Scientist: What surface of the target does this minibinder cover?

Colleague: A stretch of strands, loops and the C-terminal helix of tRNA uridine(34) hydroxylase from an unclassified Pelagibacteraceae bacterium. All structures and binding effects here come from computation, not measurement.

Scientist: The target sequence is: MKNVSVIAFYSFFRIDDLVQMEKQVQNFFQPIDIKGTVLIGPEGLNGTIAVPYNEEKNTIEFLKNLGVDSQNIKVSKFDGKRVFNRFKTKIKKEIVTSDFDLSIAEIEQGQFINPKQWDDFIKQEDVEIIDTRNDYEFKVGHFQNATNPDIKTFRDFKKYIEERKEELQNKKVAIYCTGGIRCEKAGPLMQKYGIDTYQLKGGILKYFEDTPASQWNGECFVFDYRVSVDKQLQPGSNELCFGCNMPITPEEKKSPHYEEGFTCPYCYDQLTEKKRRSLNDKRDHWKRIL

The starting binder, our first parent, is: MDELEELHLEVTQESEAAIDNLDDPEEVREVALHLKAFAEEIGKGSEYAEIMEAFIGFLDVVLRDVDDGEPASVLEIFNFINSAYKRR

Folding the sequences together gives this model.
Amino acid sequence: MKNVSVIAFYSFFRIDDLVQMEKQVQNFFQPIDIKGTVLIGPEGLNGTIAVPYNEEKNTIEFLKNLGVDSQNIKVSKFDGKRVFNRFKTKIKKEIVTSDFDLSIAEIEQGQFINPKQWDDFIKQEDVEIIDTRNDYEFKVGHFQNATNPDIKTFRDFKKYIEERKEELQNKKVAIYCTGGIRCEKAGPLMQKYGIDTYQLKGGILKYFEDTPASQWNGECFVFDYRVSVDKQLQPGSNELCFGCNMPITPEEKKSPHYEEGFTCPYCYDQLTEKKRRSLNDKRDHWKRIL
Amino acid sequence: MDELEELHLEVTQESEAAIDNLDDPEEVREVALHLKAFAEEIGKGSEYAEIMEAFIGFLDVVLRDVDDGEPASVLEIFNFINSAYKRR
């Protein structure tokens, strides 16, 4: 049984010398049995790492000394079930890819609602709730009455807001994402367009942790082995369709249009000849590991 | 740690890093090429060599889809290994 602390963190702050920052990170962890990834960019740090329990405190202090806000550090104890394979640092243009062209000063103007005040806030007159996540995440679960932008990538959020900015300037807007990091760019973008925008602090997962999640419908998509989690942060019931990657409920798997390793009710009749051939080739490989 | 768990963790780690660009063809290509090389390396002499070869073959189809301009996603790469991992 492995005894590791999994530390997820992010912080937006200016980093002028990316090579030196990477060297500082690598040098600190060189004598430590660390796994995971640290993304480094001009706009800050974003990472998920695993360290031995006895290195947790020193690692958190190191991250704080680099400039990571302690409110954006989440620690989970892990007894060996999930261990990252290698330690990697990556230098990236953005630690959250958006193409929003935001300065650190603009990001720092973000406005937040704590989870325990969220329900009262979103029930107010003239508050619109906008989900900043992708359409398949929205399908798994979302806040009651939330607007789905129906975007394919986060960088498309800017165009969506540009098209709606005059309408949205007449109301308060509440935005959310899974862990809060996408919202820390989406909120300031909307504020730059003159929209009075508030972010769910800590995202959906913190809302599940701190409240009964009374305004949430469904489960929450997560990008790990569980695929989704319920309101109690336990593994959810969704599985991904092999044909279209749509999250599929147990009820949808009962459809005659669901075929394991192939298609589902959302894609069974949408296949081109080329896509059908591709899926059959993929399924042939999948069948080798059944 | 066994090699299937190592592969699952690598796929999860690479997929999480790509979460903002899951359907971007160049991101898909980069992830697929990386994971193919990784699976080739850790599969040498592994009791999971057949799973590694199946995954590599799957990734070759994904790379063909990218080359052909067909839709592809880091999410399907993750789904393949996550399903294998959950079954053992």

What happens with the binder edits I51->V and F78->Y?

Colleague: I51 rests on target I289, and F78 on target F223 and D224. The mutant is predicted to bind better and becomes the parent. V51 keeps its contact, while Y78 hydrogen-bonds to the backbone of target D224 and Y225. Its hydroxyl may help, though neither edit is tested alone.

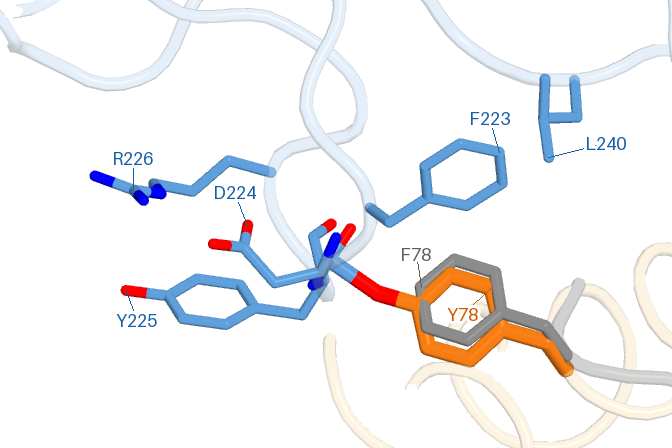
F78->Y near target F223, D224 and Y225, with the old side chain gray, the new one orange and target residues blue. The close-ups each come from a single predicted structure, whose polar contacts are dashed; the text goes by what most predictions agree on, which may be fewer bonds.

Scientist: And S15->L with the reversal Y78->F?

Colleague: S15 has no stable partner in this parent, and Y78 makes those backbone bonds. Predicted affinity is higher, so both edits carry forward. F78 loses the bonds but stays against the loop, and L15 meets target F223. Covering that aromatic ring with leucine plausibly outweighs the loss.

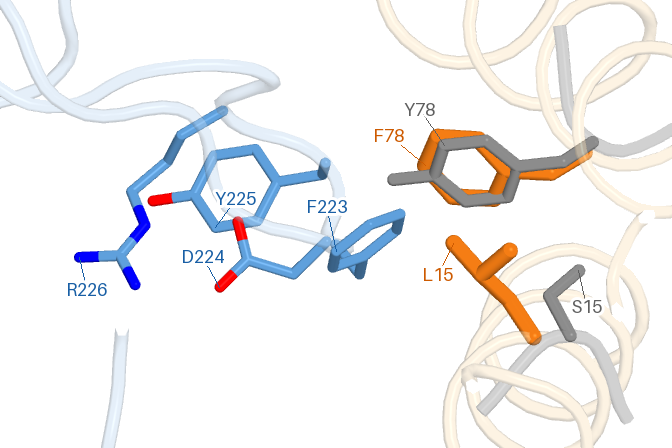
Y78->F and S15->L beside target F223, D224 and Y225.

Scientist: What about A54->Y and D65->E?

Colleague: A54 touches target R288, while D65 bonds to target S278 and K282. The pair is predicted to be tolerated, without gain, and the parent stays. Y54 hydrogen-bonds to R288 and E65 also reaches target K275, but binder E53 loses its salt bridge to R288, perhaps offsetting these additions.

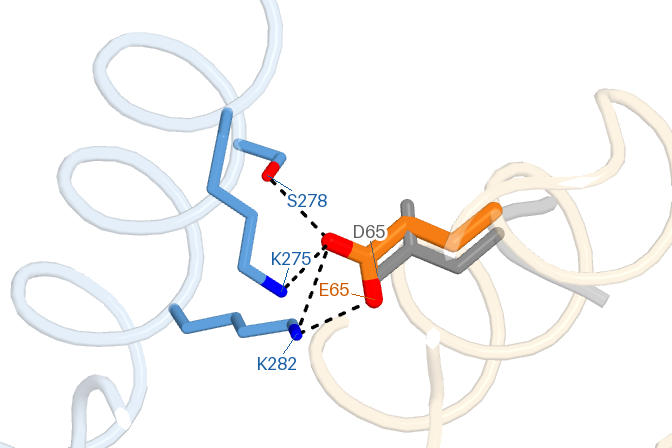
D65->E with target K275, S278 and K282.

Scientist: How do M1->Q and E6->A fare?

Colleague: M1 lies against target R82, and E6 only grazes target N85. Predicted binding is about the same, so neither is kept. Q1 has no lasting contact and A6 remains marginal, suggesting these positions contribute little.

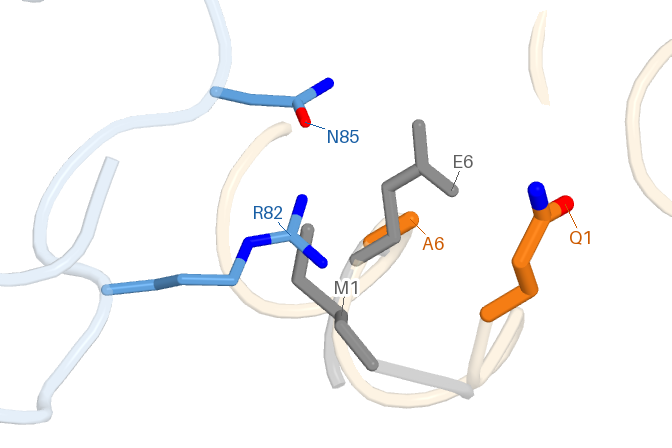
E6->A and M1->Q near target R82 and N85.

Scientist: And Q13->R with N79->I?

Colleague: Q13 hydrogen-bonds to target T37 and the backbone of G36, N85 and R86, and N79 to the backbone of target L240. The mutant is predicted to bind far worse and is dropped. R13 only brushes its site, and I79 keeps packing without the bond. Probably arginine cannot fit glutamine's network, and isoleucine has no polar group to offer.

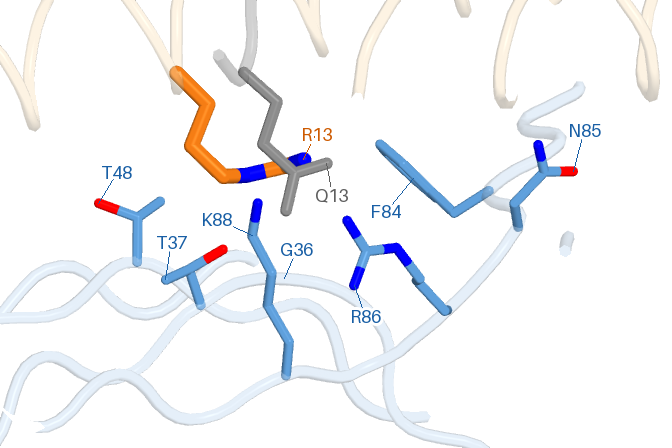
Q13->R among target G36, T37, F84, N85 and R86.

Scientist: What follows from E30->D, F58->E and D65->L?

Colleague: E30 pairs with target K90, F58 leans on target K282, and D65 bonds to target S278 and K282. The set is computed to be strongly unfavorable, so the parent stands. D30 and L65 lose their partners, and the binder shifts. E58 forms a salt bridge to K282, apparently too little compensation.

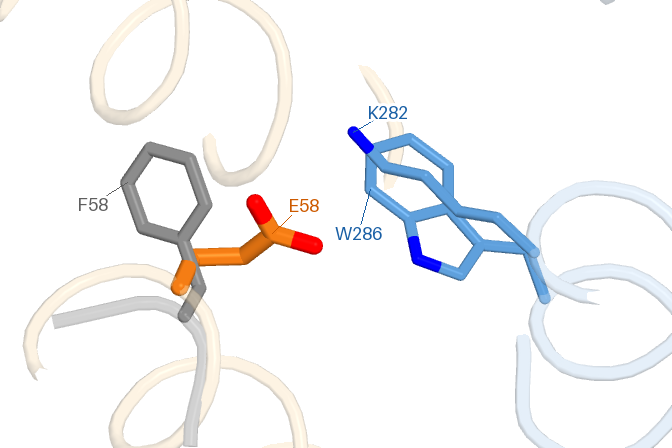
F58->E near target K282 and W286, with the old binder laid onto the new pose.

Scientist: What of S83->H and R87->V?

Colleague: S83 touches target F242 and hydrogen-bonds to W286. R87 pairs with target E260 and lies along W286 and L290. Predicted affinity hardly moves, and the parent stays. H83 retains F242 while V87 disengages, so the lost contacts seem dispensable.

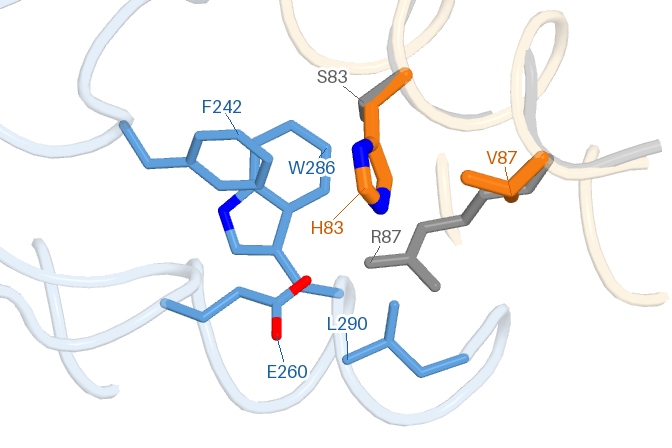
S83->H and R87->V with target F242, E260, W286 and L290.

Scientist: And M1->D, F58->Y and F78->M?

Colleague: The old residues sit against target R82, K282 and the D224–Y225 pair, respectively. The edits are predicted to be neutral and are not kept. D1 makes only glancing contact, but Y58 and M78 hold the same partners, which may be all that is needed.

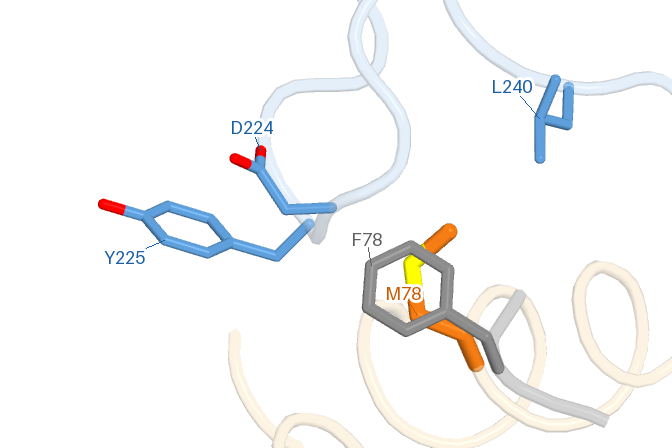
F78->M beside target D224, Y225 and L240.

Scientist: How about M1->I, F58->M and N79->M?

Colleague: M1 and F58 touch target R82 and K282, and N79 bonds to the target's L240 backbone. This is predicted to impair binding and is set aside. I1 loses contact, M58 keeps K282, and M79 packs without the hydrogen bond. Both mutants lacking N79 suffer, which implicates its amide without isolating it.

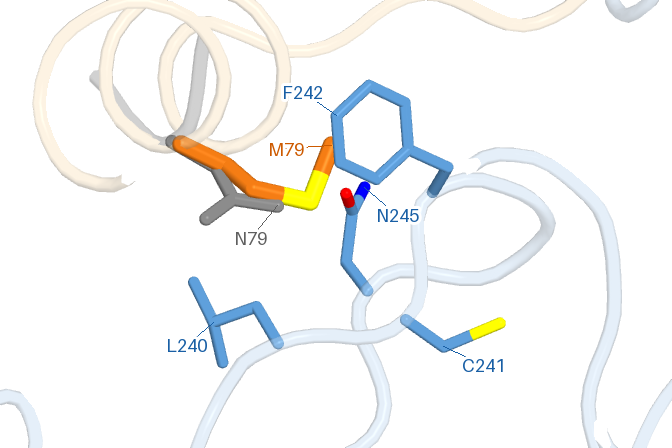
N79->M near target L240, F242 and N245.

Scientist: What do D20->F, A54->S and F78->H do?

Colleague: D20 lies on target V96 and T97, bonding to the latter's backbone. A54 touches target R288, and F78 target D224 and Y225. The combination is predicted to improve binding and becomes the parent. F20 gives up the bond but extends to target R182, S54 bonds to the target's H285 backbone, and H78 only skims its loop. The broader packing or the new bond could be responsible.

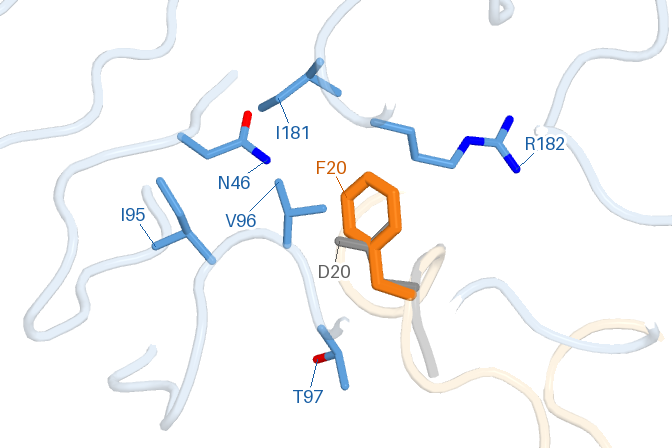
D20->F with target V96, T97 and R182.

Scientist: And M1->D, D68->E and K86->H?

Colleague: M1 touches target R82, D68 pairs with target K274, and K86 rests on target Y225 and bonds to its backbone. Predicted affinity is essentially unchanged, leaving the parent in place. D1 scarcely reaches R82, E68 switches to target R277, and H86 keeps the backbone bond, so similar interactions probably substitute.

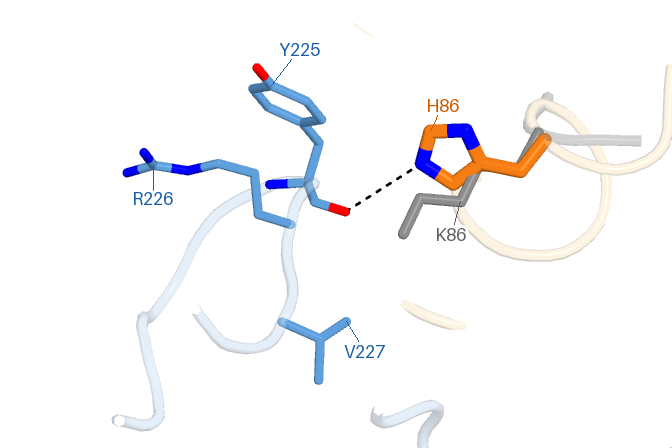
K86->H beside target Y225, R226 and V227.

Scientist: What about E16->I, I19->L and F20->D?

Colleague: E16 sits near the like-charged target D224, I19 touches target F223, and F20 spans target V96, T97 and R182. Predicted affinity is lower, and the mutant is dropped. I16 reaches target F84, L19 keeps F223, and D20 regains its T97 bond but loses R182. That fits a benefit from F20, although binder H8 and T12 also lose contacts.

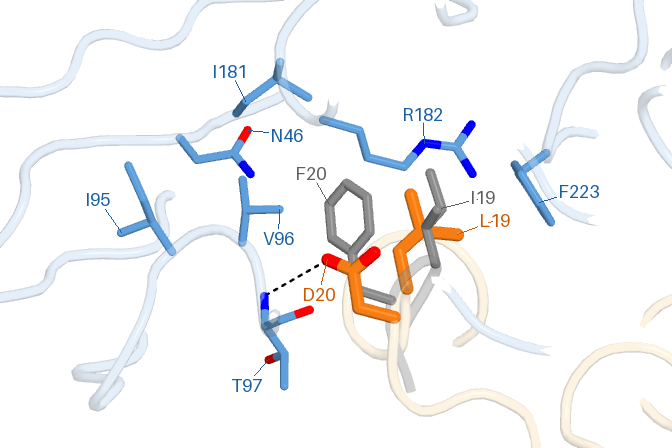
F20->D and I19->L near target V96, T97, R182 and F223.

Scientist: How do E10->R and F80->Y turn out?

Colleague: E10 forms salt bridges with target R86 and K88 and a hydrogen bond with N85. F80 nestles among target H285, W286 and I289. The pair is predicted to be severely damaging and is discarded. R10 keeps only the N85 bond, and binder Q13 loses target G36. Y80 retains its packing and bonds to the H285 backbone. A positive charge beside two basic residues is the likelier cause, though the tyrosine may contribute.

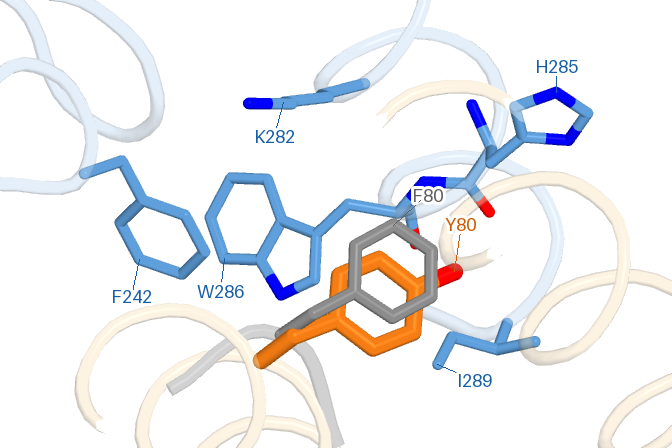
F80->Y among target H285, W286 and I289.

Scientist: And R64->F with N82->Y?

Colleague: R64 pairs with target D281, and N82 bonds to the target's Y225 backbone. The mutant is predicted to bind worse, so the parent stays. F64 finds no stable partner, and Y82 touches Y225 without the bond. The rings apparently cannot replace these polar links.

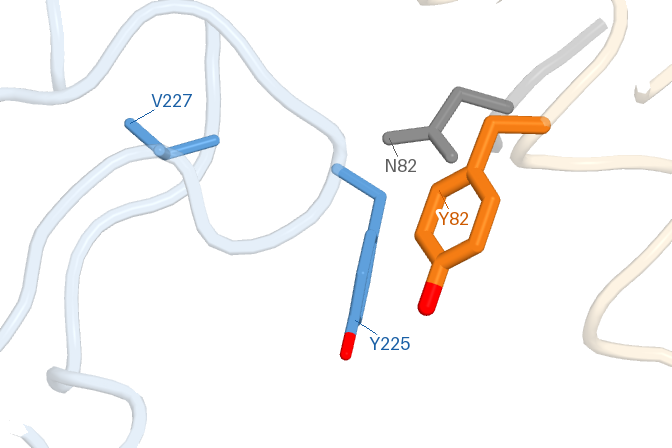
N82->Y beside target Y225 and V227.

Scientist: Which design is best overall?

Colleague: The one carrying S15->L, D20->F, I51->V, A54->S and F78->H, which is predicted to bind far better than the start: MDELEELHLEVTQELEAAIFNLDDPEEVREVALHLKAFAEEIGKGSEYAEVMESFIGFLDVVLRDVDDGEPASVLEIHNFINSAYKRR

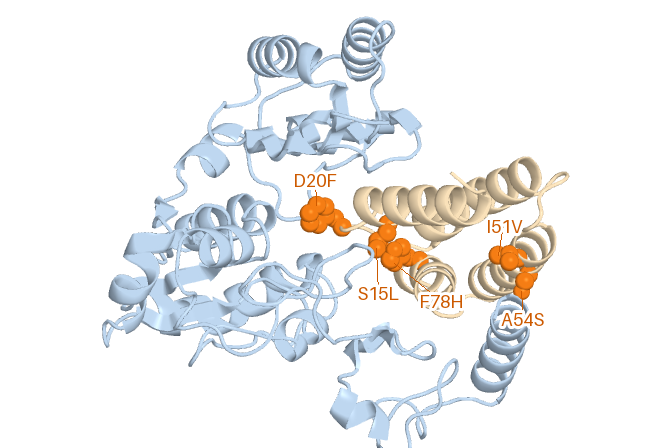
The final complex, with the target pale blue, the binder pale orange and side chains that differ from the start as orange spheres.

Scientist: So what does this target want from a binder?

Colleague: Because the edits come in groups, each position's role is inferred. The predictions favor hydrophobic side chains at binder positions 15 and 20, covering target F223 and the V96, T97 and R182 patch, with F80 retained against the target's C-terminal helix. They favor amides at 13, 79 and 82 to bond with the target backbone, acids at 10 and 65 facing its basic residues, and arginine at 64 facing its D281. Binder positions 1, 6, 78, 83 and 87 look more permissive. The predictions argue against reversing the charge at 10, putting arginine at 13, or trading those polar anchors for hydrophobic bulk.